# Mutational analysis of a nanobody against a YmaF-like protein

The target was the YmaF-like protein from Fonticella tunisiensis.

Target sequence: MICGHTHYYEGITSCEHGHVHGFAGFTSYAPDTPGHVHYIRGVTTYNNGHVHEYCFYTCPAVPLPGGGHTHLIKGKTAYAAGHIHRMKVYSSDEIM

Starting nanobody (VHH) binder, numbered sequentially along the chain: QVQLVESGGGLVQAGGSLRLSCAASGSSSIFRLMGWYRQAPGKQREVVATSSITGETKYADSVKGRFTISRDNDKNTVDLQMNNLKPEDTADYYCRAMELISQNRFKTYWGQGTQVTVSS

The predicted pose of the binder on its target:
């Protein structure tokens, strides 16, 4: 039984040490209460011989023109292969 | 201008099958997420299935094992194969597509819907 809604996200990490990684997934589910956040967890694409895990909360909901909301996803991957990458994207509107 | 056109709805007896199809036009980029939603009379619109550009799929629990989403990125289409249909599947079915625009933001498009009626 799933309560609340989720969001799709995807993007490309910051360029570090000469390369980037792709990432994509769905957030945790959360109720649509004022200022709510979601949790994201995943693994980047395999690039330059490695992957990075990531695990962090989104920023609070931001209303969209015309209805619905989005979340800024801003955070860091886990350390791997001697470095981290930064992630900064907006999610899709809500998926119920 | 992006347009989504659904087809394949209709009347079918319980236990039967239908295949819904959604064709997209007007976008120069491949949609990052496409999916099917449905809305029964008096209920809120709910997600049925989604398919990402990389082929990752998600399904509502109520349709797992019975419905299969597939997409063709070259044709900009997404289909929903619906098997073992139940009266509870009766709804308007809507195609949804999401494209990436500036600053890694999405723009969502909806089709006008196709009616599925499952008789007992």
């Amino acid at each position: 039984m799933i309560c609340g809604h989720t969001h799709y996200y995807e993007g490309i990490t910051s360029c570090e040490h000469g390369h980037v990684h792709g990432f994509a997934g769905f957030t945790s589910y959360a109720p649509d209460t004022p200022g709510h956040v979601h949790y994201i967890r995943g693994v980047t694409t395999y690039n330059n011989g490695h992957v990075h895990e990531y695990c962090f909360y989104t920023c609070p909901a931001v209303p969209l023109p015309g209805g619905g909301h989005t979340h800024l996803i801003k955070g860091k991957t886990a350390y791997a292969a001697g470095h981290i990458h930064r992630m900064k994207v907006y999610s899709s509107d809500e998926i119920m | 201008q992006v347009q989504l056109v659904e087809s394949g709805g209709g009347l079918v007896q319980a236990g039967g099958s239908l295949r819904l199809s959604c064709a997209a036009s007007g976008s120069s980029s491949i949609f990052r997420l496409m999916g099917w939603y449905r809305q029964a009379p008096g209920k809120q619109r709910e997600v049925v299935a989604t398919s990402s550009i990389t082929g990752e799929t998600k399904y509502a629990d109520s349709v797992k094992g019975r419905f299969t989403i597939s997409r063709d990125n070259d044709k900009n289409t997404v289909d929903l194969q619906m098997n073992n249909l139940k009266p509870e599947d009766t709804a308007d079915y809507y195609c949804r597509a999401m494209e990436l625009i500036s600053q890694n933001r999405f723009k969502t498009y909806w089709g006008q819907g196709t009616q599925v009626t499952v008789s007992s």

All structures and binding outcomes here were computed, with no affinity measurements behind them.

## 1. R32H/L33I/R105T

In the starting binder, CDR1 residue R32 formed a salt bridge with target E10, L33 lay against target Y8 and F26, and CDR3 residue R105 contacted target Y90. R32H/L33I/R105T ranked far worse than this parent. No reliable binding geometry emerged. Histidine, short and mostly neutral, may have lost the salt bridge, but no mutation was isolated.

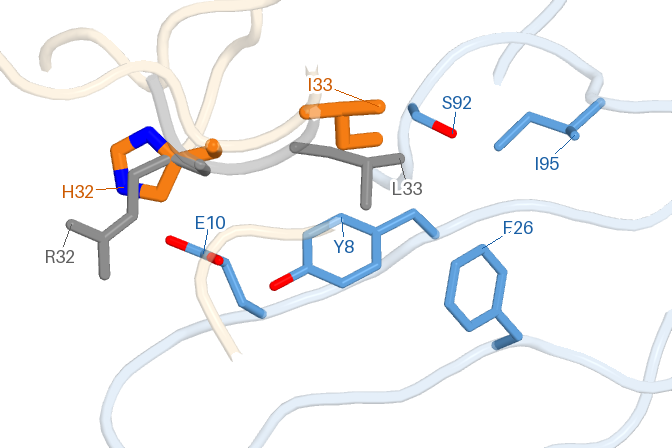
Binder mutations L33I and R32H near target Y8, E10 and F26, with old side chains in gray, new ones in orange and target residues in blue. The close-ups each come from a single predicted structure, whose polar contacts are dashed; the text follows the consensus of the predictions, so the two can differ.

## 2. R32L/S52L/R105G

R32L/S52L/R105G replaced the binder arginines facing target E10 and Y90, along with a CDR2 serine that grazed target Y8. The variant ranked far worse and could not be placed reliably on the target. Leucine cannot pair with the charge on E10, although added bulk at binder position 52 may also have contributed.

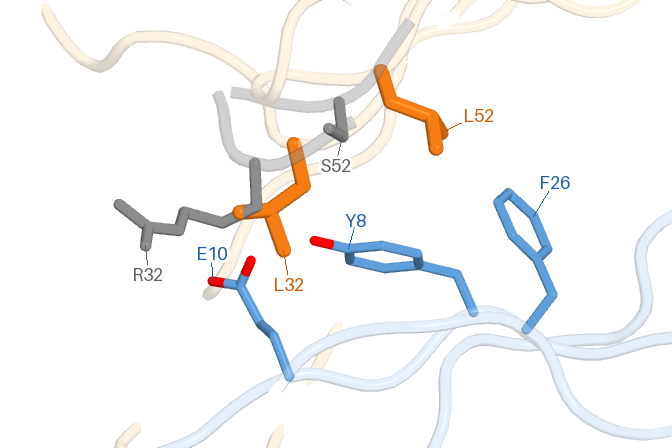
Binder mutations R32L and S52L beside target Y8, E10 and F26.

## 3. S52G/N104K/R105N

Binder N104, in CDR3, contacted target V89 and shared a backbone hydrogen bond with target Y90. S52G/N104K/R105N changed it together with the serine near target Y8 and the arginine on Y90. The combination ranked worse. Its binding mode was uncertain, leaving the cause unresolved.

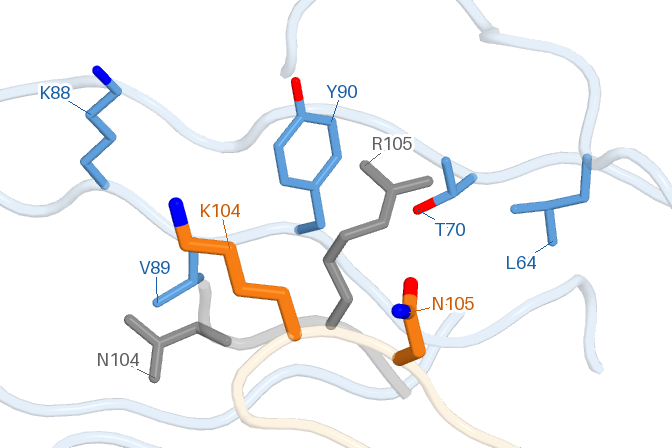
Binder mutations N104K and R105N near target K88, V89 and Y90.

## 4. R105G

R105G alone removed the binder side chain resting on target Y90. The ranking was essentially unchanged, and the parent was kept. Glycine only brushed target Y90 and S91, and the backbone hydrogen bond from binder N104 disappeared. Both that bond and the arginine appeared dispensable, which pointed to R32L, S52L or both in variant 2.

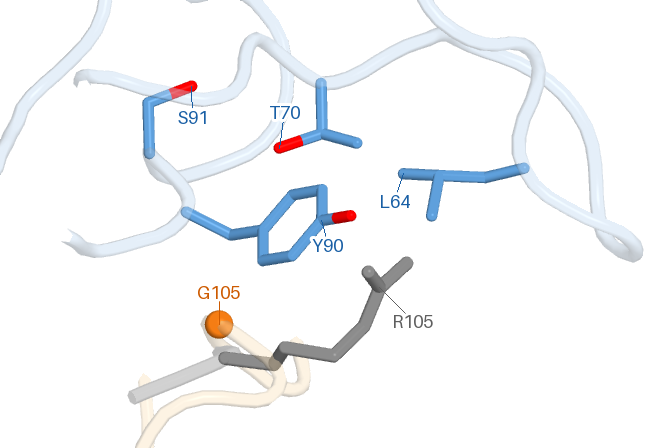
Binder mutation R105G with target L64, T70, Y90 and S91.

## 5. R96W

R96W replaced a CDR3 arginine that formed a salt bridge with target D93 and a hydrogen bond to the backbone of target E94. It ranked worse, and no dependable complex was predicted. This acidic loop probably favored a flexible, positively charged hydrogen-bond donor over a bulky neutral ring.

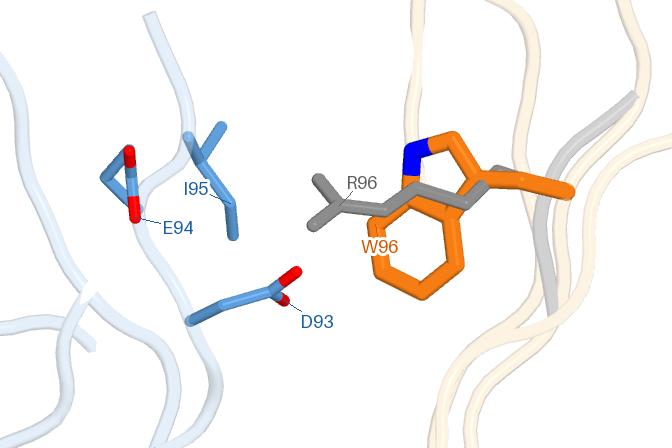
Binder mutation R96W, overlaid on the parent's pose, with target D93, E94 and I95.

## 6. E56N/R105H/T108L

E56N/R105H/T108L altered three binder contacts: a marginal one from CDR2 residue E56 to target F26, that of R105 with target Y90, and a hydrogen bond from CDR3 residue T108 to target D93. This set ranked far worse, with no well-defined interface. Leucine lacks threonine's hydroxyl, but the effect of that loss could not be separated from the other changes.

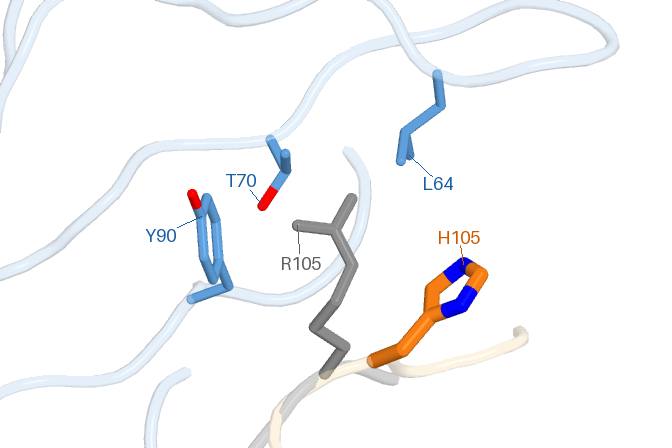
Binder mutation R105H near target L64, T70 and Y90.

## 7. F106L

F106L shrank a CDR3 side chain that sat against target Y8, S91 and S92. The variant ranked worse. Leucine still reached Y8 and S92 but lost S91, and binder R96, N104 and T108 lost hydrogen bonds to the target. The larger, flat ring probably helped seat the surrounding loop.

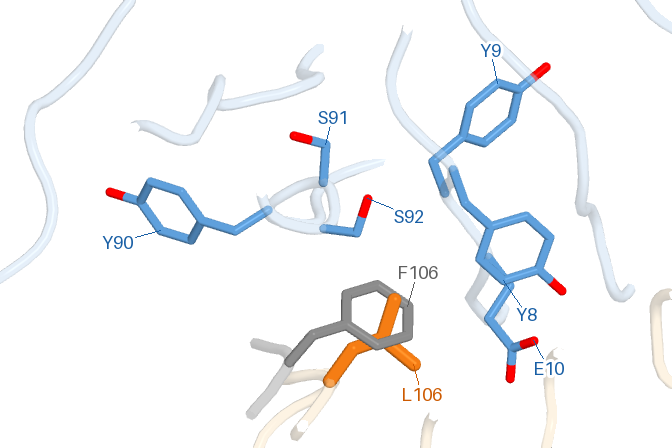
Binder mutation F106L among target Y8, S91 and S92.

## 8. R105W

R105W put a large aromatic group in place of the binder arginine on target Y90. It ranked about level with the parent and was not adopted. Tryptophan contacted target L64 as well as Y90, while binder L33 lost target F26. With glycine also tolerated, this side chain seemed to matter little.

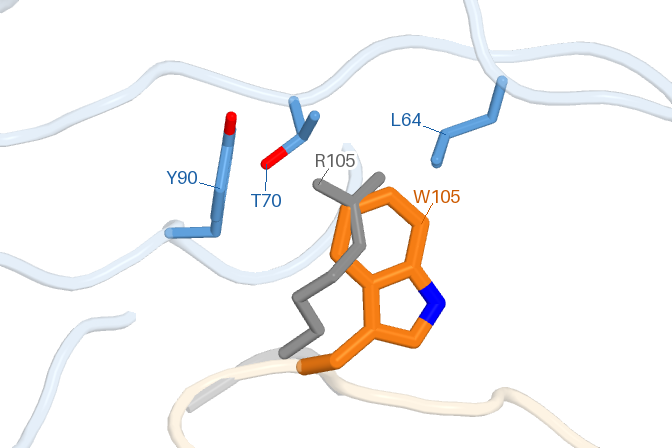
Binder mutation R105W beside target L64, T70 and Y90.

## 9. K58L

K58L replaced a CDR2 lysine lying against target F26. This variant ranked far better and became the parent. Leucine kept the F26 contact, and binder T50 joined it on the same ring. Binder N104 and T108 lost their hydrogen bonds to the target, and R105 lost target Y90. Covering an aromatic surface without bringing a charge close to it probably outweighed those losses.

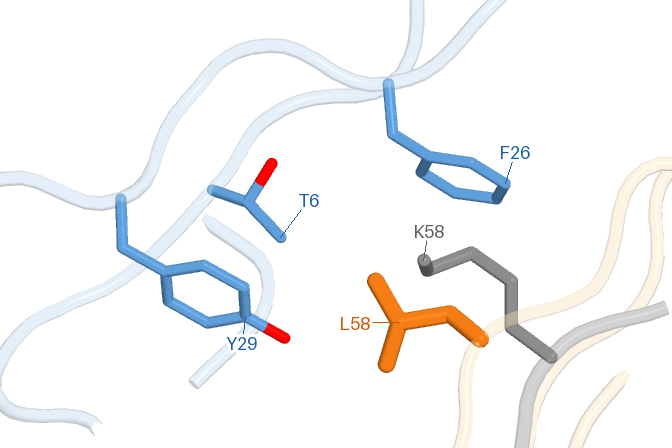
Binder mutation K58L with target T6, F26 and Y29.

## 10. S52Y

In the new parent, binder S52 rested against target Y8, and S52Y enlarged it. The result ranked far worse. Tyrosine contacted target F26 and I95 instead, while binder L33 lost target Y8 and F26, and framework residue V47 lost I95. The ring apparently crowded out existing hydrophobic contacts, and gains at binder M98, R105 and T108 did not compensate.

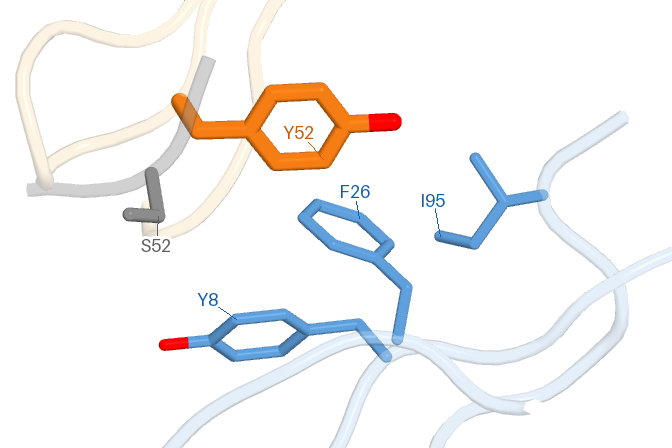
Binder mutation S52Y among target Y8, F26 and I95.

## 11. L33F/L100V/F106L

L33F/L100V/F106L changed the binder leucine on target Y8 and F26, a CDR3 leucine skimming target E10, and the phenylalanine on target Y8, S91 and S92. It ranked far worse, and its placement was uncertain. F106L had been unfavorable alone and probably contributed, but the roles of the other two mutations remained unknown.

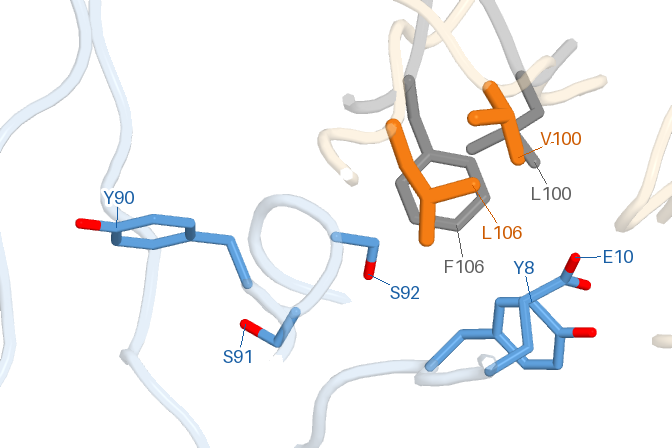
Binder mutations F106L and L100V near target Y8, E10, S91 and S92.

## 12. R32L/S52D/F106Y

Binder R32 paired with target E10, while S52 and F106 both contacted target Y8. Changing them together as R32L/S52D/F106Y gave a variant that ranked far worse. No trustworthy geometry was obtained. A lost salt bridge, a charge beside Y8 and an extra hydroxyl at position 106 were all plausible causes.

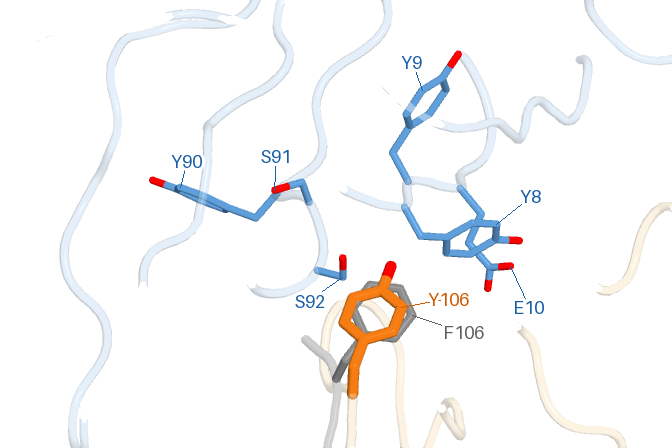
Binder mutation F106Y near target Y8, E10, S91 and S92.

## 13. R32K

R32K conserved the positive charge of the binder residue paired with target E10. It ranked worse than the parent. Lysine kept the salt bridge and also touched target Y8, while binder N104 lost target V89. The contacts did not clearly explain the decline, although arginine's broad guanidinium group may have engaged the carboxylate better.

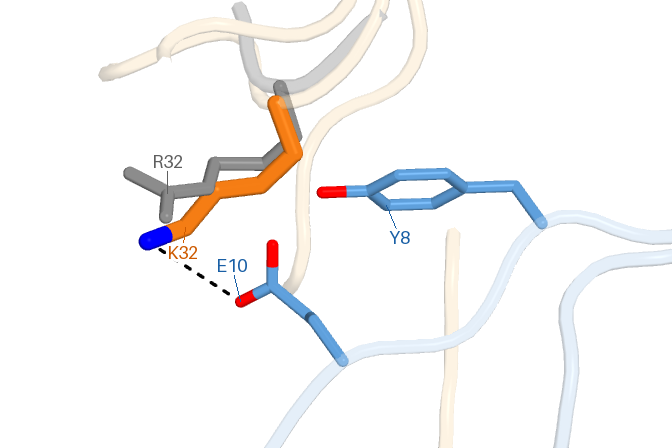
Binder mutation R32K beside target Y8 and E10.

## 14. E56L

E56L replaced a CDR2 glutamate that now lay against target F26. The variant ranked better and was carried forward, with K58L, as the parent. Leucine contacted target A24, and binder T108 regained its hydrogen bond to target D93. As at position 58, a nonpolar side chain probably suited this hydrophobic strand better than a charged one.

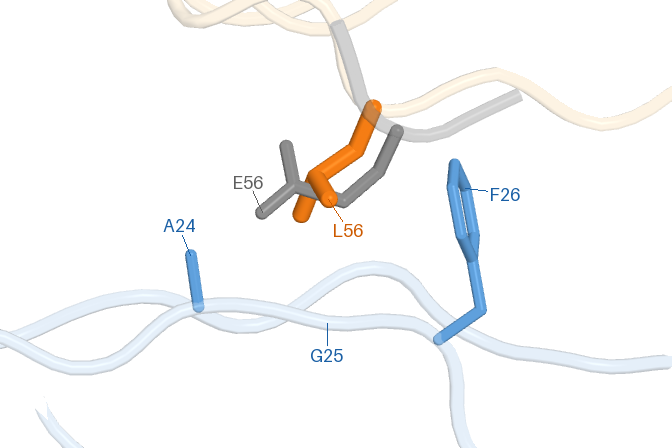
Binder mutation E56L along target A24, G25 and F26.

## 15. I30P/M98T/N104G

I30P/M98T/N104G altered a CDR1 isoleucine with no persistent target contact, a CDR3 methionine on target S92 and I95, and the asparagine on target V89. The ranking hardly moved, so the parent stayed. Binder P30 and T98 had no stable target partner, G104 only grazed target Y90, and R96 and T108 lost hydrogen bonds. These losses were either inexpensive or offset by another effect.

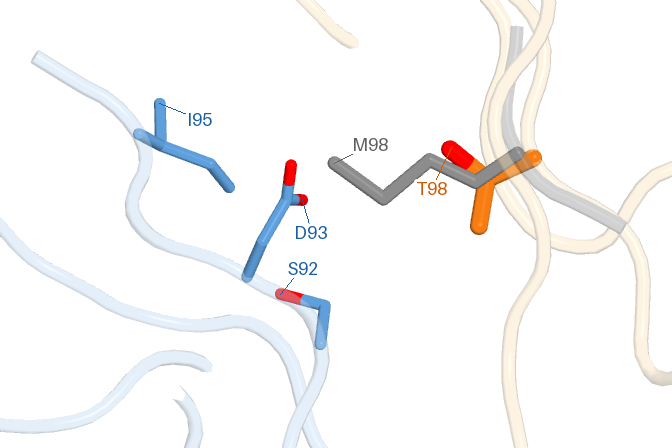
Binder mutation M98T near target S92, D93 and I95.

## 16. R105M

R105M replaced a binder arginine that, in this parent, made no lasting contact with the target. The two designs ranked about equally, and the parent was retained. Methionine likewise stayed out of the interface, consistent with the earlier tolerance at this position.

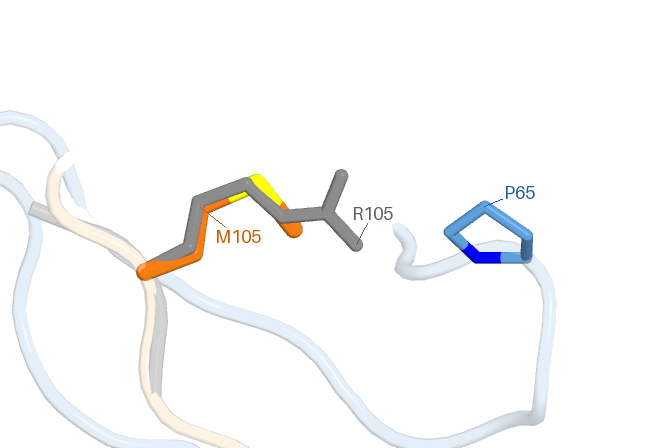
Binder mutation R105M with target P65.

## 17. I30P/E99L/N104G

Of the binder residues changed in I30P/E99L/N104G, only N104 consistently touched the target, at V89. The variant ranked better and became the parent. Neither P30 nor CDR3 residue L99 engaged the target steadily, G104 lightly touched target Y90, and binder M98 lost target I95, so contacts did not explain the gain. Comparison with variant 15 suggested either that E99L helped or that M98T had masked a benefit of the shared mutations.

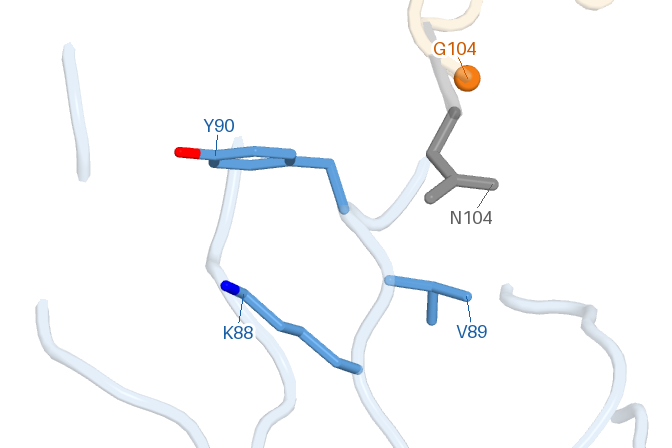
Binder mutation N104G beside target K88, V89 and Y90.

## 18. S102D

S102D added a negative charge at a CDR3 position with no regular target partner. It made no appreciable difference to the ranking and was not kept. Aspartate also formed no sustained contact, which probably explained why the charge was tolerated.

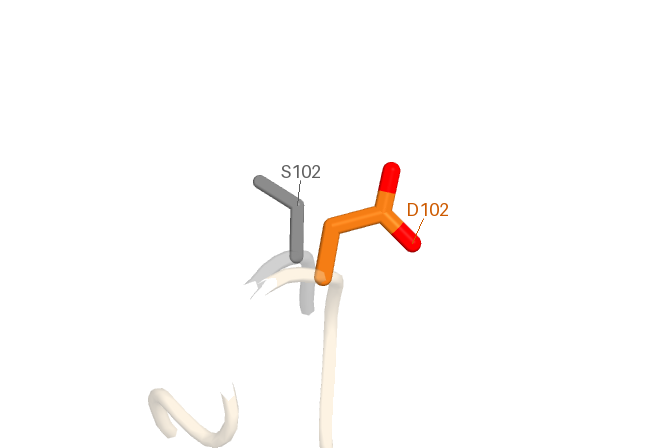
Binder mutation S102D, with no target residue near enough to be shown.

## The final design and the target's preferences

The best design was variant 17, which carried I30P/E56L/K58L/E99L/N104G. It ranked far better than the starting nanobody, and its interface was predicted with confidence.

Final sequence: QVQLVESGGGLVQAGGSLRLSCAASGSSSPFRLMGWYRQAPGKQREVVATSSITGLTLYADSVKGRFTISRDNDKNTVDLQMNNLKPEDTADYYCRAMLLISQGRFKTYWGQGTQVTVSS

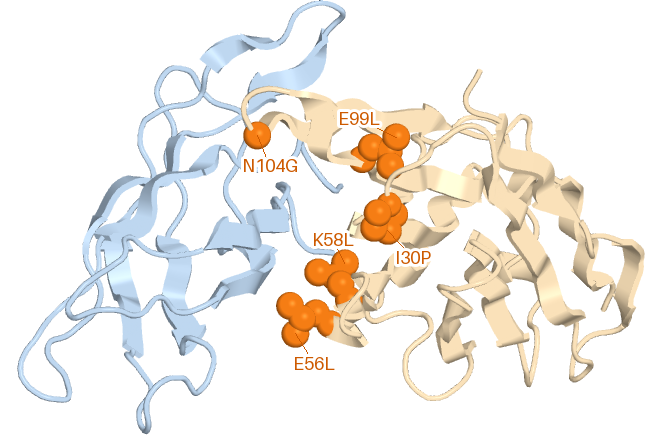
The final complex, with the target in pale blue, the binder in pale orange and side chains that differ from the start as orange spheres.

The predictions favored nonpolar cover for the target's strand surface. Leucines at binder positions 58 and 56, on target F26 and A24 respectively, gave the only gains traceable to single mutations. Binder L33, T50 and a small residue at 52 completed the patch around target Y8 and F26, and phenylalanine was preferred to leucine at 106, against target Y8, S91 and S92.

At the target's acidic sites, the predictions favored arginine, with binder R32 on E10 and R96 on D93 and the E94 backbone. The modelled interface also placed binder V47 on target I95 and M96, M98 on target S92, and T108 in a hydrogen bond with target D93, although none of these was tested alone. Binder position 105 accepted very different side chains, even though R105 touched target Y90 again in the final model.

The choices to avoid, by these predictions, were charged residues at binder positions 56 and 58, a bulky ring at 52, a smaller side chain at 106, and replacement of R32 or R96, including the conservative R32K.